# Editing a minibinder against a 2Fe-2S ferredoxin-type protein

The target was a 2Fe-2S ferredoxin-type domain-containing protein from Gammaproteobacteria.

Target sequence: MSFKAKSDGHRVIFNGADVGMFCPKTSLLENFDKYNIDIPSLCRAGKCGCCKMVLIKGQVRHGKQSALSEDELEENIVLACCAYSESDIEIELY

Starting binder sequence: NNKEIIKIIIKTAEEKVKEYKRILKEIERKGLSSKEGRKLARRLRRRIRYLRIQIKFYKKKLQ

The predicted pose of the binder on its target:
Amino acid sequence: MSFKAKSDGHRVIFNGADVGMFCPKTSLLENFDKYNIDIPSLCRAGKCGCCKMVLIKGQVRHGKQSALSEDELEENIVLACCAYSESDIEIELY
Amino acid sequence: NNKEIIKIIIKTAEEKVKEYKRILKEIERKGLSSKEGRKLARRLRRRIRYLRIQIKFYKKKLQ
């Protein structure tokens, strides 16, 4: 008999609001869609930059993108459409 | 409740705009003579503009 280890989601706080548990296998944007929280997004592929957020606490894995400048990378800015939670996180509007 | 979350998002974003405006005003009062000061001022102006667009977006969701 084996316990199936749960692939638990991560707690996400957005602008001080507790949104809930995010699945790490889908992007932050896809998770926001599941909670019916609309995030402005034009391309959903990391090219337009309209889904920028500030990562305050925690970790994300960030896929390929071309919309963030070096300054924005230094500011801990992430693109919701290309980012995946790796821990509980706190994020804010850019 | 989704609308409760949206209200919190708007409130915190508006507070952030006020905070950034205070910081920007202080930098501009001291003069924009340093490279670091000018860089921070440009960053804050960009963030204020972006936040205002997003606040407008979320306020329409509450109508």

Every structure and every effect on binding below was predicted by computer, and none was measured.

## Variant 1: I5V+I9A

Two isoleucines on the binder's first helix were shortened. I5 had rested against target A17 and I37, and I9 against target F14, N15 and L93. The edits likely made this a much looser binder than the parent sequence, here the starting design.

V5 kept the same partners, while A9 held its backbone hydrogen bond to target N15 but no longer reached L93. The smaller side chains probably left a hydrophobic patch underfilled. Neither edit was kept.

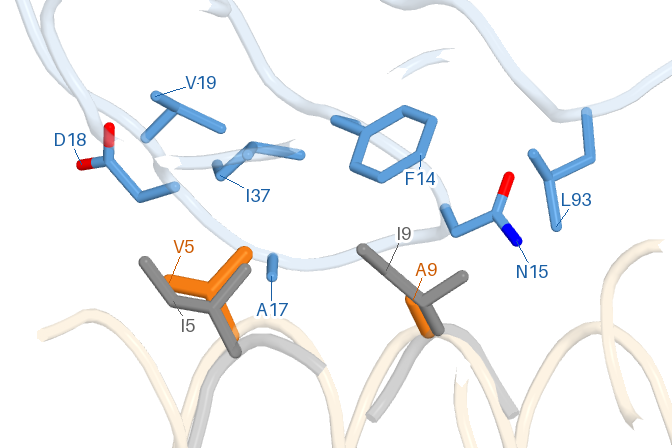
I5V and I9A near target F14, N15, A17, I37 and L93, with old side chains gray, new ones orange and target residues blue. Only one of the repeated predictions is pictured each time, with dashes for its possible hydrogen bonds; the text counts only contacts that most of the models share.

## Variant 2: K39G+R47K+K61T

On the binder's second helix, K39, R47 and K61 had formed salt bridges with target D71, E75 and D38, respectively. Predicted binding suffered with these edits, and they were dropped.

G39 and T61 made no lasting contact, and K47 still lay against target Y94 but missed E75. Weaker pairing with the target's acidic residues was a plausible cause.

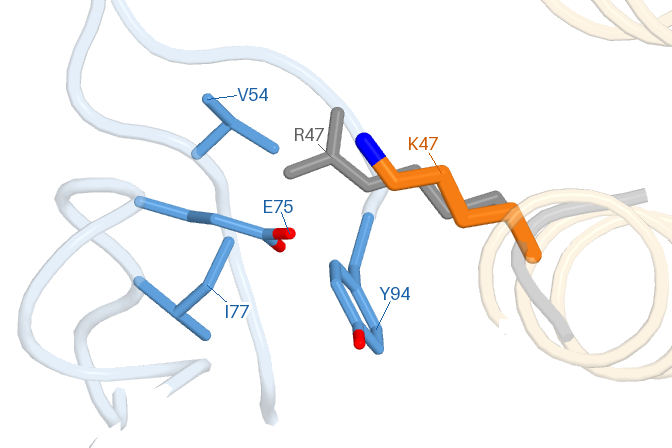
R47K beside target E75 and Y94.

## Variant 3: A13T+R47L+K61G

Binder A13, on the first helix, had only grazed target N15 and L93, while R47 and K61 had paired with target E75 and D38. In the model, this combination seemed to hurt binding badly, so the parent sequence stayed.

No reliable pose emerged to show new contacts. Leucine and glycine cannot form salt bridges, which may have been part of the trouble.

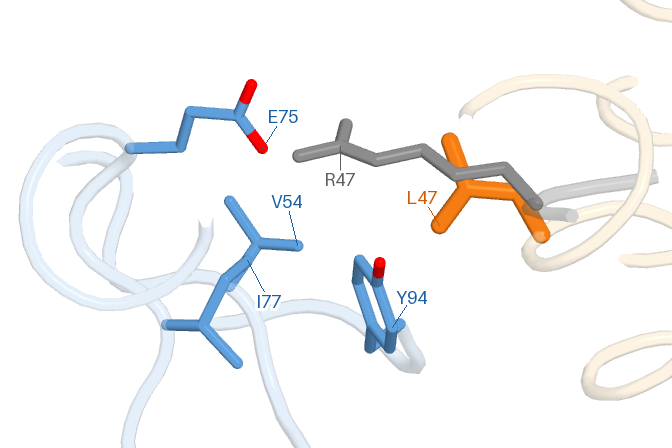
R47L with target V54, E75, I77 and Y94.

## Variant 4: I9F+R47L

Binder I9 had sat against target F14, N15 and L93, and R47 against target E75 and Y94. The pair of edits amounted to a large downgrade in predicted binding and was discarded.

The binder could not be placed with confidence. A phenyl ring might have crowded position 9, though losing the charge at 47 could also have accounted for the result.

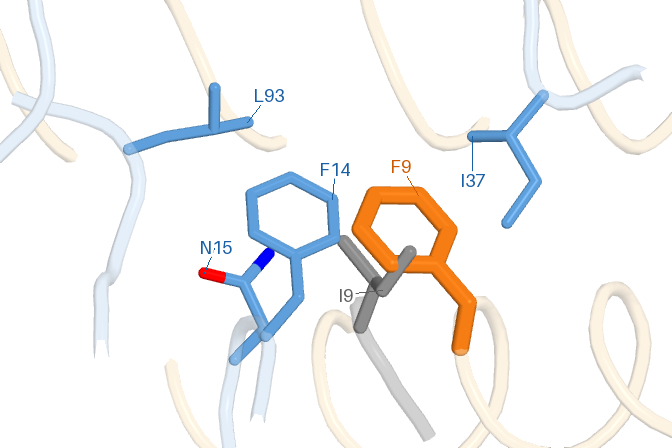
I9F among target F14, N15, I37 and L93.

## Variant 5: I8Q+R43K

Binder I8, on the first helix, had touched target A17, and R43, on the second, had lain against target E75 and formed a salt bridge with it. The variant was predicted to bind far more loosely than the parent sequence and was set aside.

Q8 still touched target A17 and K43 kept the bridge, but binder R46 lost its hydrogen bond to target Y94, and binder L51 came away from target L93. A long, flexible glutamine may have unsettled the fit, although the local contacts did not explain so large a drop.

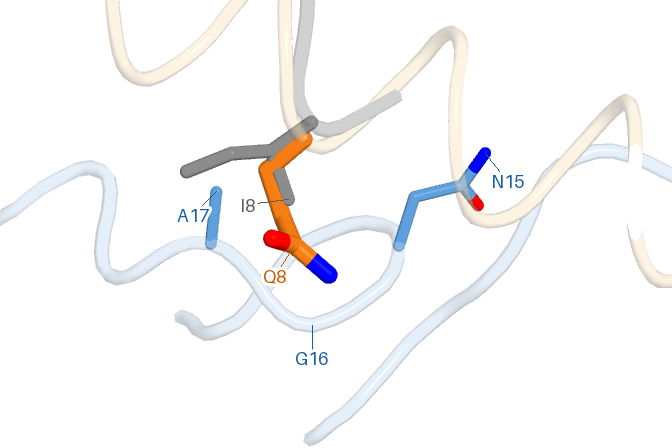
I8Q next to target N15, G16 and A17.

## Variant 6: R43K+Q54N

Both edits fell on the second helix. R43 had paired with target E75, while Q54 had touched target L93 and hydrogen-bonded to the backbone of Y94. Here computed binding improved, and the variant became the parent sequence.

K43 retained the salt bridge. N54 stayed against target L93 without the hydrogen bond, and binder I9 lost touch with that leucine. The contacts offered no clear reason for the gain, though the shorter amide may have fitted more easily.

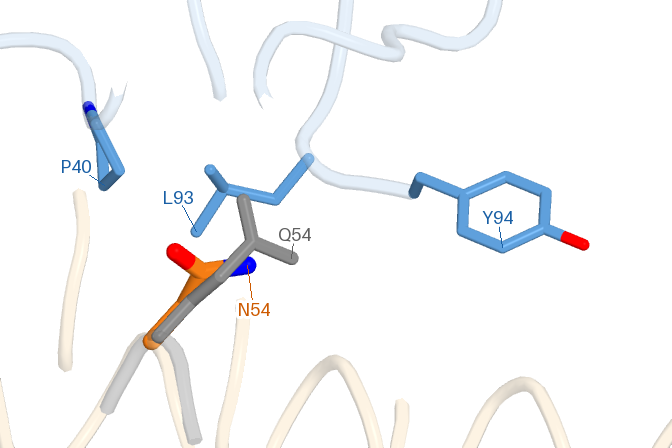
Q54N near target P40, L93 and Y94.

## Variant 7: A13V+R46A

Binder A13 had been just brushing target N15 and L93, and R46, on the second helix, had hydrogen-bonded to target Y94. These edits seemed to hurt modelled binding greatly and were not carried forward.

V13 gained no firmer contact, and A46 was out of reach. Elsewhere, binder I9 lost its backbone hydrogen bond to target N15, and binder Y58 left target L93. Extra bulk at 13, the missing arginine or both may have shifted the helices.

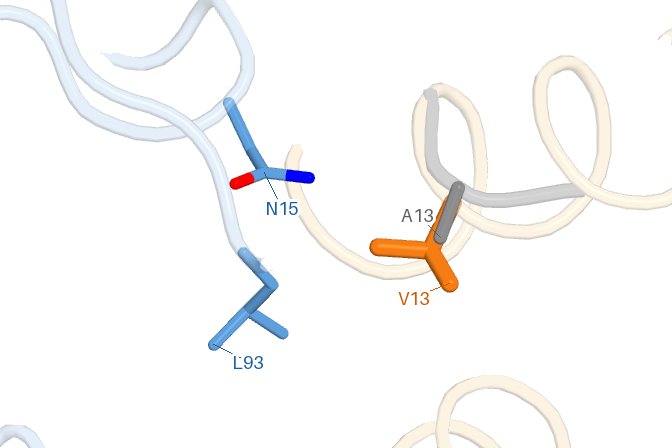
A13V facing target N15 and L93.

## Variant 8: N2M+K16R+Y50S

On the first helix, N2 had hydrogen-bonded to the backbone of target N36, and K16 had paired with target E92. On the second, Y50 had leaned on target Y94. The set counted as a predicted upgrade to binding and became the new parent sequence.

M2 lay against target N36 and I37, and R16 kept the salt bridge. Both S50 and binder N54 now hydrogen-bonded to the backbone of target Y94, although binder I5 eased away from target A17 and I37. Serine perhaps let the helix settle closer to the end of the target chain while methionine added nonpolar contact, but no edit could be credited alone.

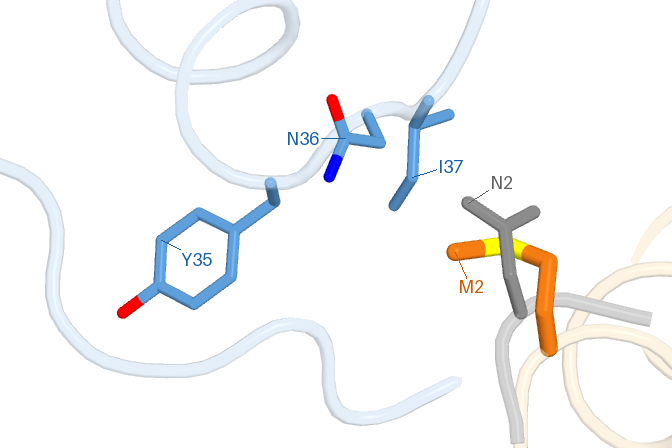
N2M alongside target Y35, N36 and I37.

## Variant 9: M2Q+A13L+K39E

Binder M2 had covered target N36 and I37, A13 had skimmed target N15 and L93, and K39 had paired with target D71. The expected result was a much looser binder than the parent sequence, which was retained.

Q2 traded packing for a hydrogen bond to the backbone of target Y35. E39 lost the bridge and was probably repelled by the aspartate. L13 pressed on target N15 while binder I9 lost its hydrogen bond there, as it had with valine at 13, suggesting little spare room.

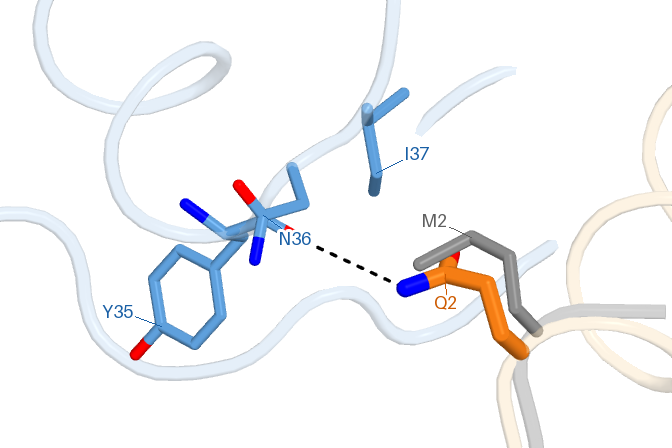
M2Q alongside target Y35, N36 and I37.

## Variant 10: R47K+S50M+F57M

Along the second helix, R47 had engaged target E75 and Y94, S50 had bonded to the Y94 backbone, and F57 had covered target D38 and P40. With these edits, predicted binding suffered, and the parent sequence stood.

K47 again missed target E75, M50 hardly met Y94, and M57 reached D38 but not P40. Binder N54 also lost its hydrogen bond. Several small losses probably added up.

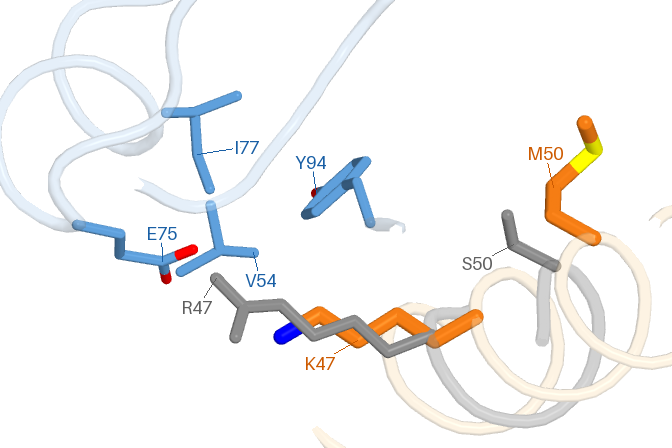
R47K and S50M near target E75 and Y94.

## Variant 11: I8T+I27V+K43R

Binder I8 had rested on target G16 and A17, I27 on the first helix had no steady partner, and K43 had paired with target E75. The edits seemed to matter little for computed binding and were not adopted.

T8 and R43 preserved the existing contacts, and V27 stayed clear of the target. Threonine is beta-branched like isoleucine, so shape may have mattered more than polarity at position 8. With either basic residue apparently acceptable at 43, I8Q became the likelier culprit in variant 5.

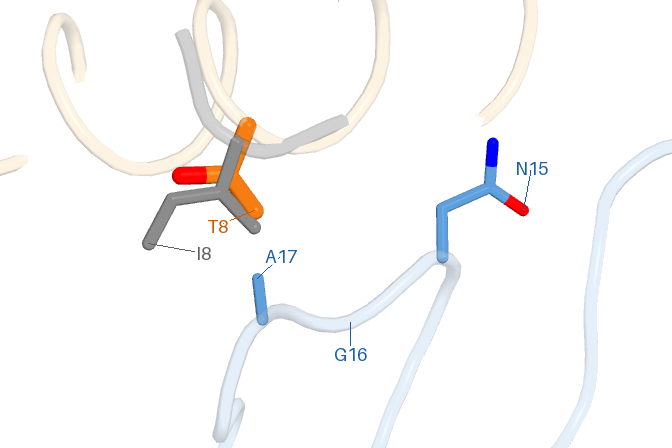
I8T next to target N15, G16 and A17.

## Variant 12: I23E+K30G+K56R

Binder I23 and K30, on the first helix, and K56, on the second, had made no lasting contact with the target. The set was about neutral for predicted binding, leaving the parent sequence in place.

The replacements did not engage the target either, which presumably explained the tolerance.

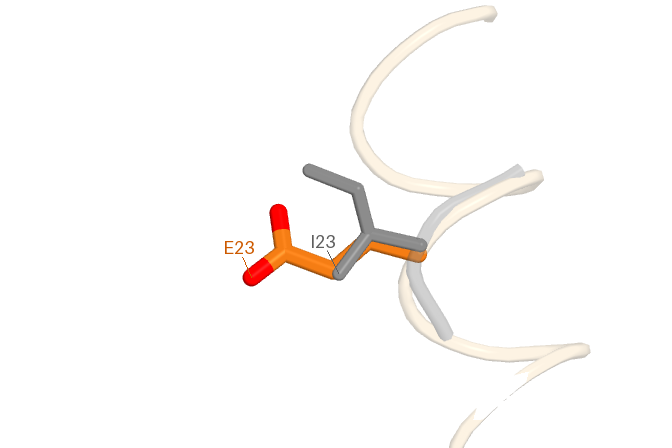
I23E, with no target residue close enough to draw.

## Variant 13: S50N+L51A

Binder S50 had hydrogen-bonded to the backbone of target Y94, and its neighbor L51 had nestled against target L93 and Y94. By prediction, these edits made the binder far looser than the parent sequence, and both were dropped.

N50 touched target Y94 without the hydrogen bond, and A51 lost contact. The salt bridge from binder K43 to target E75 passed to binder R46. Removing the leucine probably left a hydrophobic gap, compounded by the lost bond.

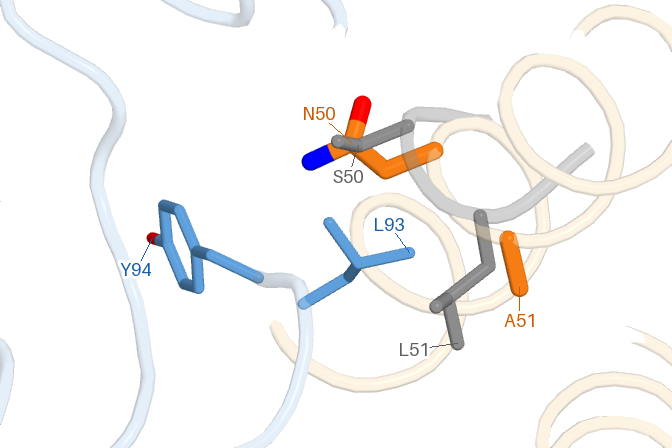
S50N and L51A opposite target L93 and Y94.

## Variant 14: K43E+R47N

Binder K43 and R47, a helical turn apart, had both formed salt bridges with target E75. Modelled binding suffered severely, and the variant was discarded.

There was no trustworthy pose to inspect. Replacing these positive charges with an acid and a neutral amide likely turned attraction to the glutamate into repulsion.

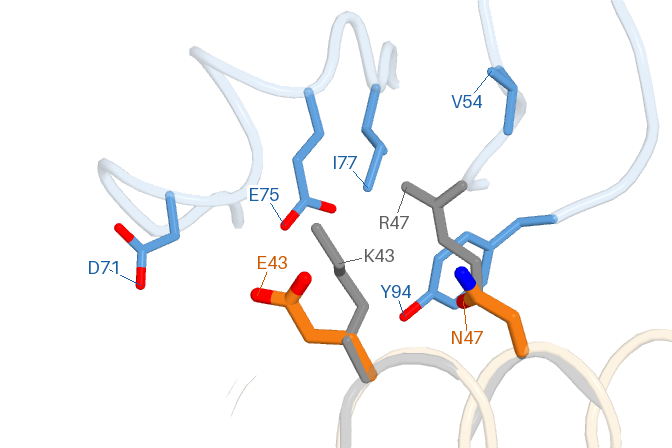
K43E and R47N laid onto the parent sequence's pose, near target D71, E75 and Y94.

## Variant 15: R47E+N54Q+K61N

Binder R47 and K61 had paired with target E75 and D38, while N54 had contacted target L93 and the Y94 backbone. The combination appeared to do great harm to predicted binding and was not kept.

The binding pose was uncertain. Glutamine at 54 had been compatible with the starting interface, so suspicion fell more on the reversed charge at 47 and the lost charge at 61.

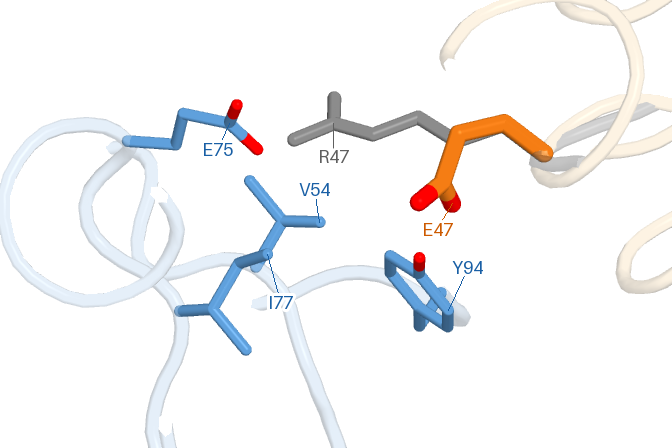
R47E laid onto the parent sequence's pose, near target E75 and Y94.

## Variant 16: I5L+R47K+L51F

Binder I5 had by now only grazed target A17 and I37. R47 had held target E75 and Y94, and L51 had sat on target L93 and Y94. These edits were a steep downgrade to computed binding, so the parent sequence remained.

No dependable pose was found. Phenylalanine may have been too bulky at 51, and lysine at 47 had missed the salt bridge in earlier variants.

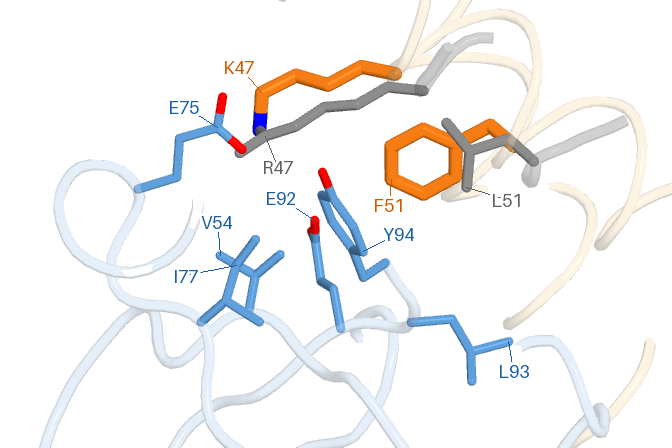
R47K and L51F with target E75, L93 and Y94.

## Variant 17: K21E+S33R+E36K

Binder K21 on the first helix, S33 in the loop and E36 on the second helix had no steady target partners. The edits were predicted to leave binding neither much tighter nor much looser, and they were not adopted.

The new side chains also stayed off the target, suggesting that charge mattered mainly where it met a partner.

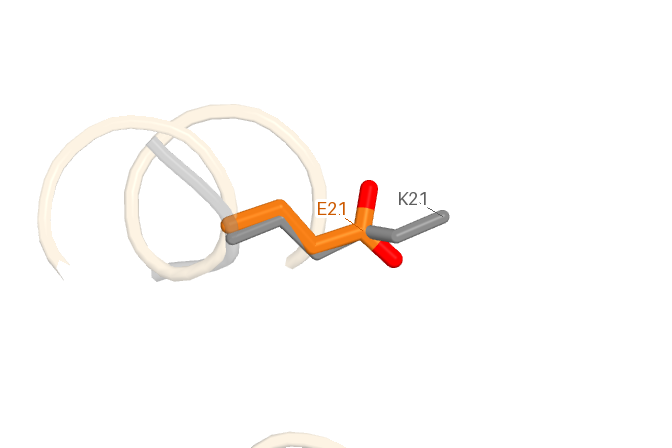
K21E, with no target residue near enough to show.

## The resulting design

The best design was variant 8, which carried N2M+K16R+R43K+Y50S+Q54N relative to the start. It was predicted to bind far better than the starting design, with a confidently modelled interface.

Final binder sequence: NMKEIIKIIIKTAEERVKEYKRILKEIERKGLSSKEGRKLARKLRRRIRSLRINIKFYKKKLQ

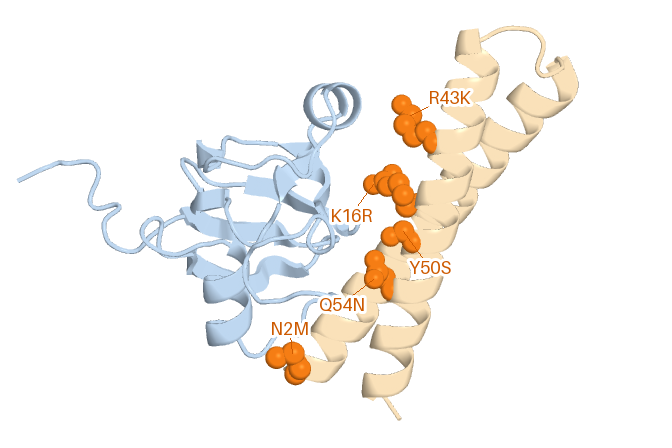
The whole final complex, with the target pale blue, the binder pale orange and side chains that differ from the start as orange spheres.

## What this target wants from a binder

The predictions favored a close fit around target L93 and Y94, with leucine at binder position 51 and the small polar S50 and N54 bonding to the target backbone. Nearby, binder F57 covered target D38 and P40, and binder Y58, never edited, linked the D38 backbone with L93. On the first helix, the favored set was M2 against target N36 and I37, a beta-branched residue at 8, and I9 and T12 at target N15.

The predictions also favored positive side chains opposite the target's acids: binder R16 for E92, K39 for D71, K61 for D38, and lysine or arginine at 43 plus R47 for E75. Every variant that replaced R47 fared worse, even with lysine, although each carried other edits too.

The changes to avoid, all judged from combined edits, were removing or reversing those charges, enlarging A13, putting glutamine at 8, and making I9 or L51 either smaller or bulkier. The positions tested away from the interface accepted even charge reversals with little change in predicted binding.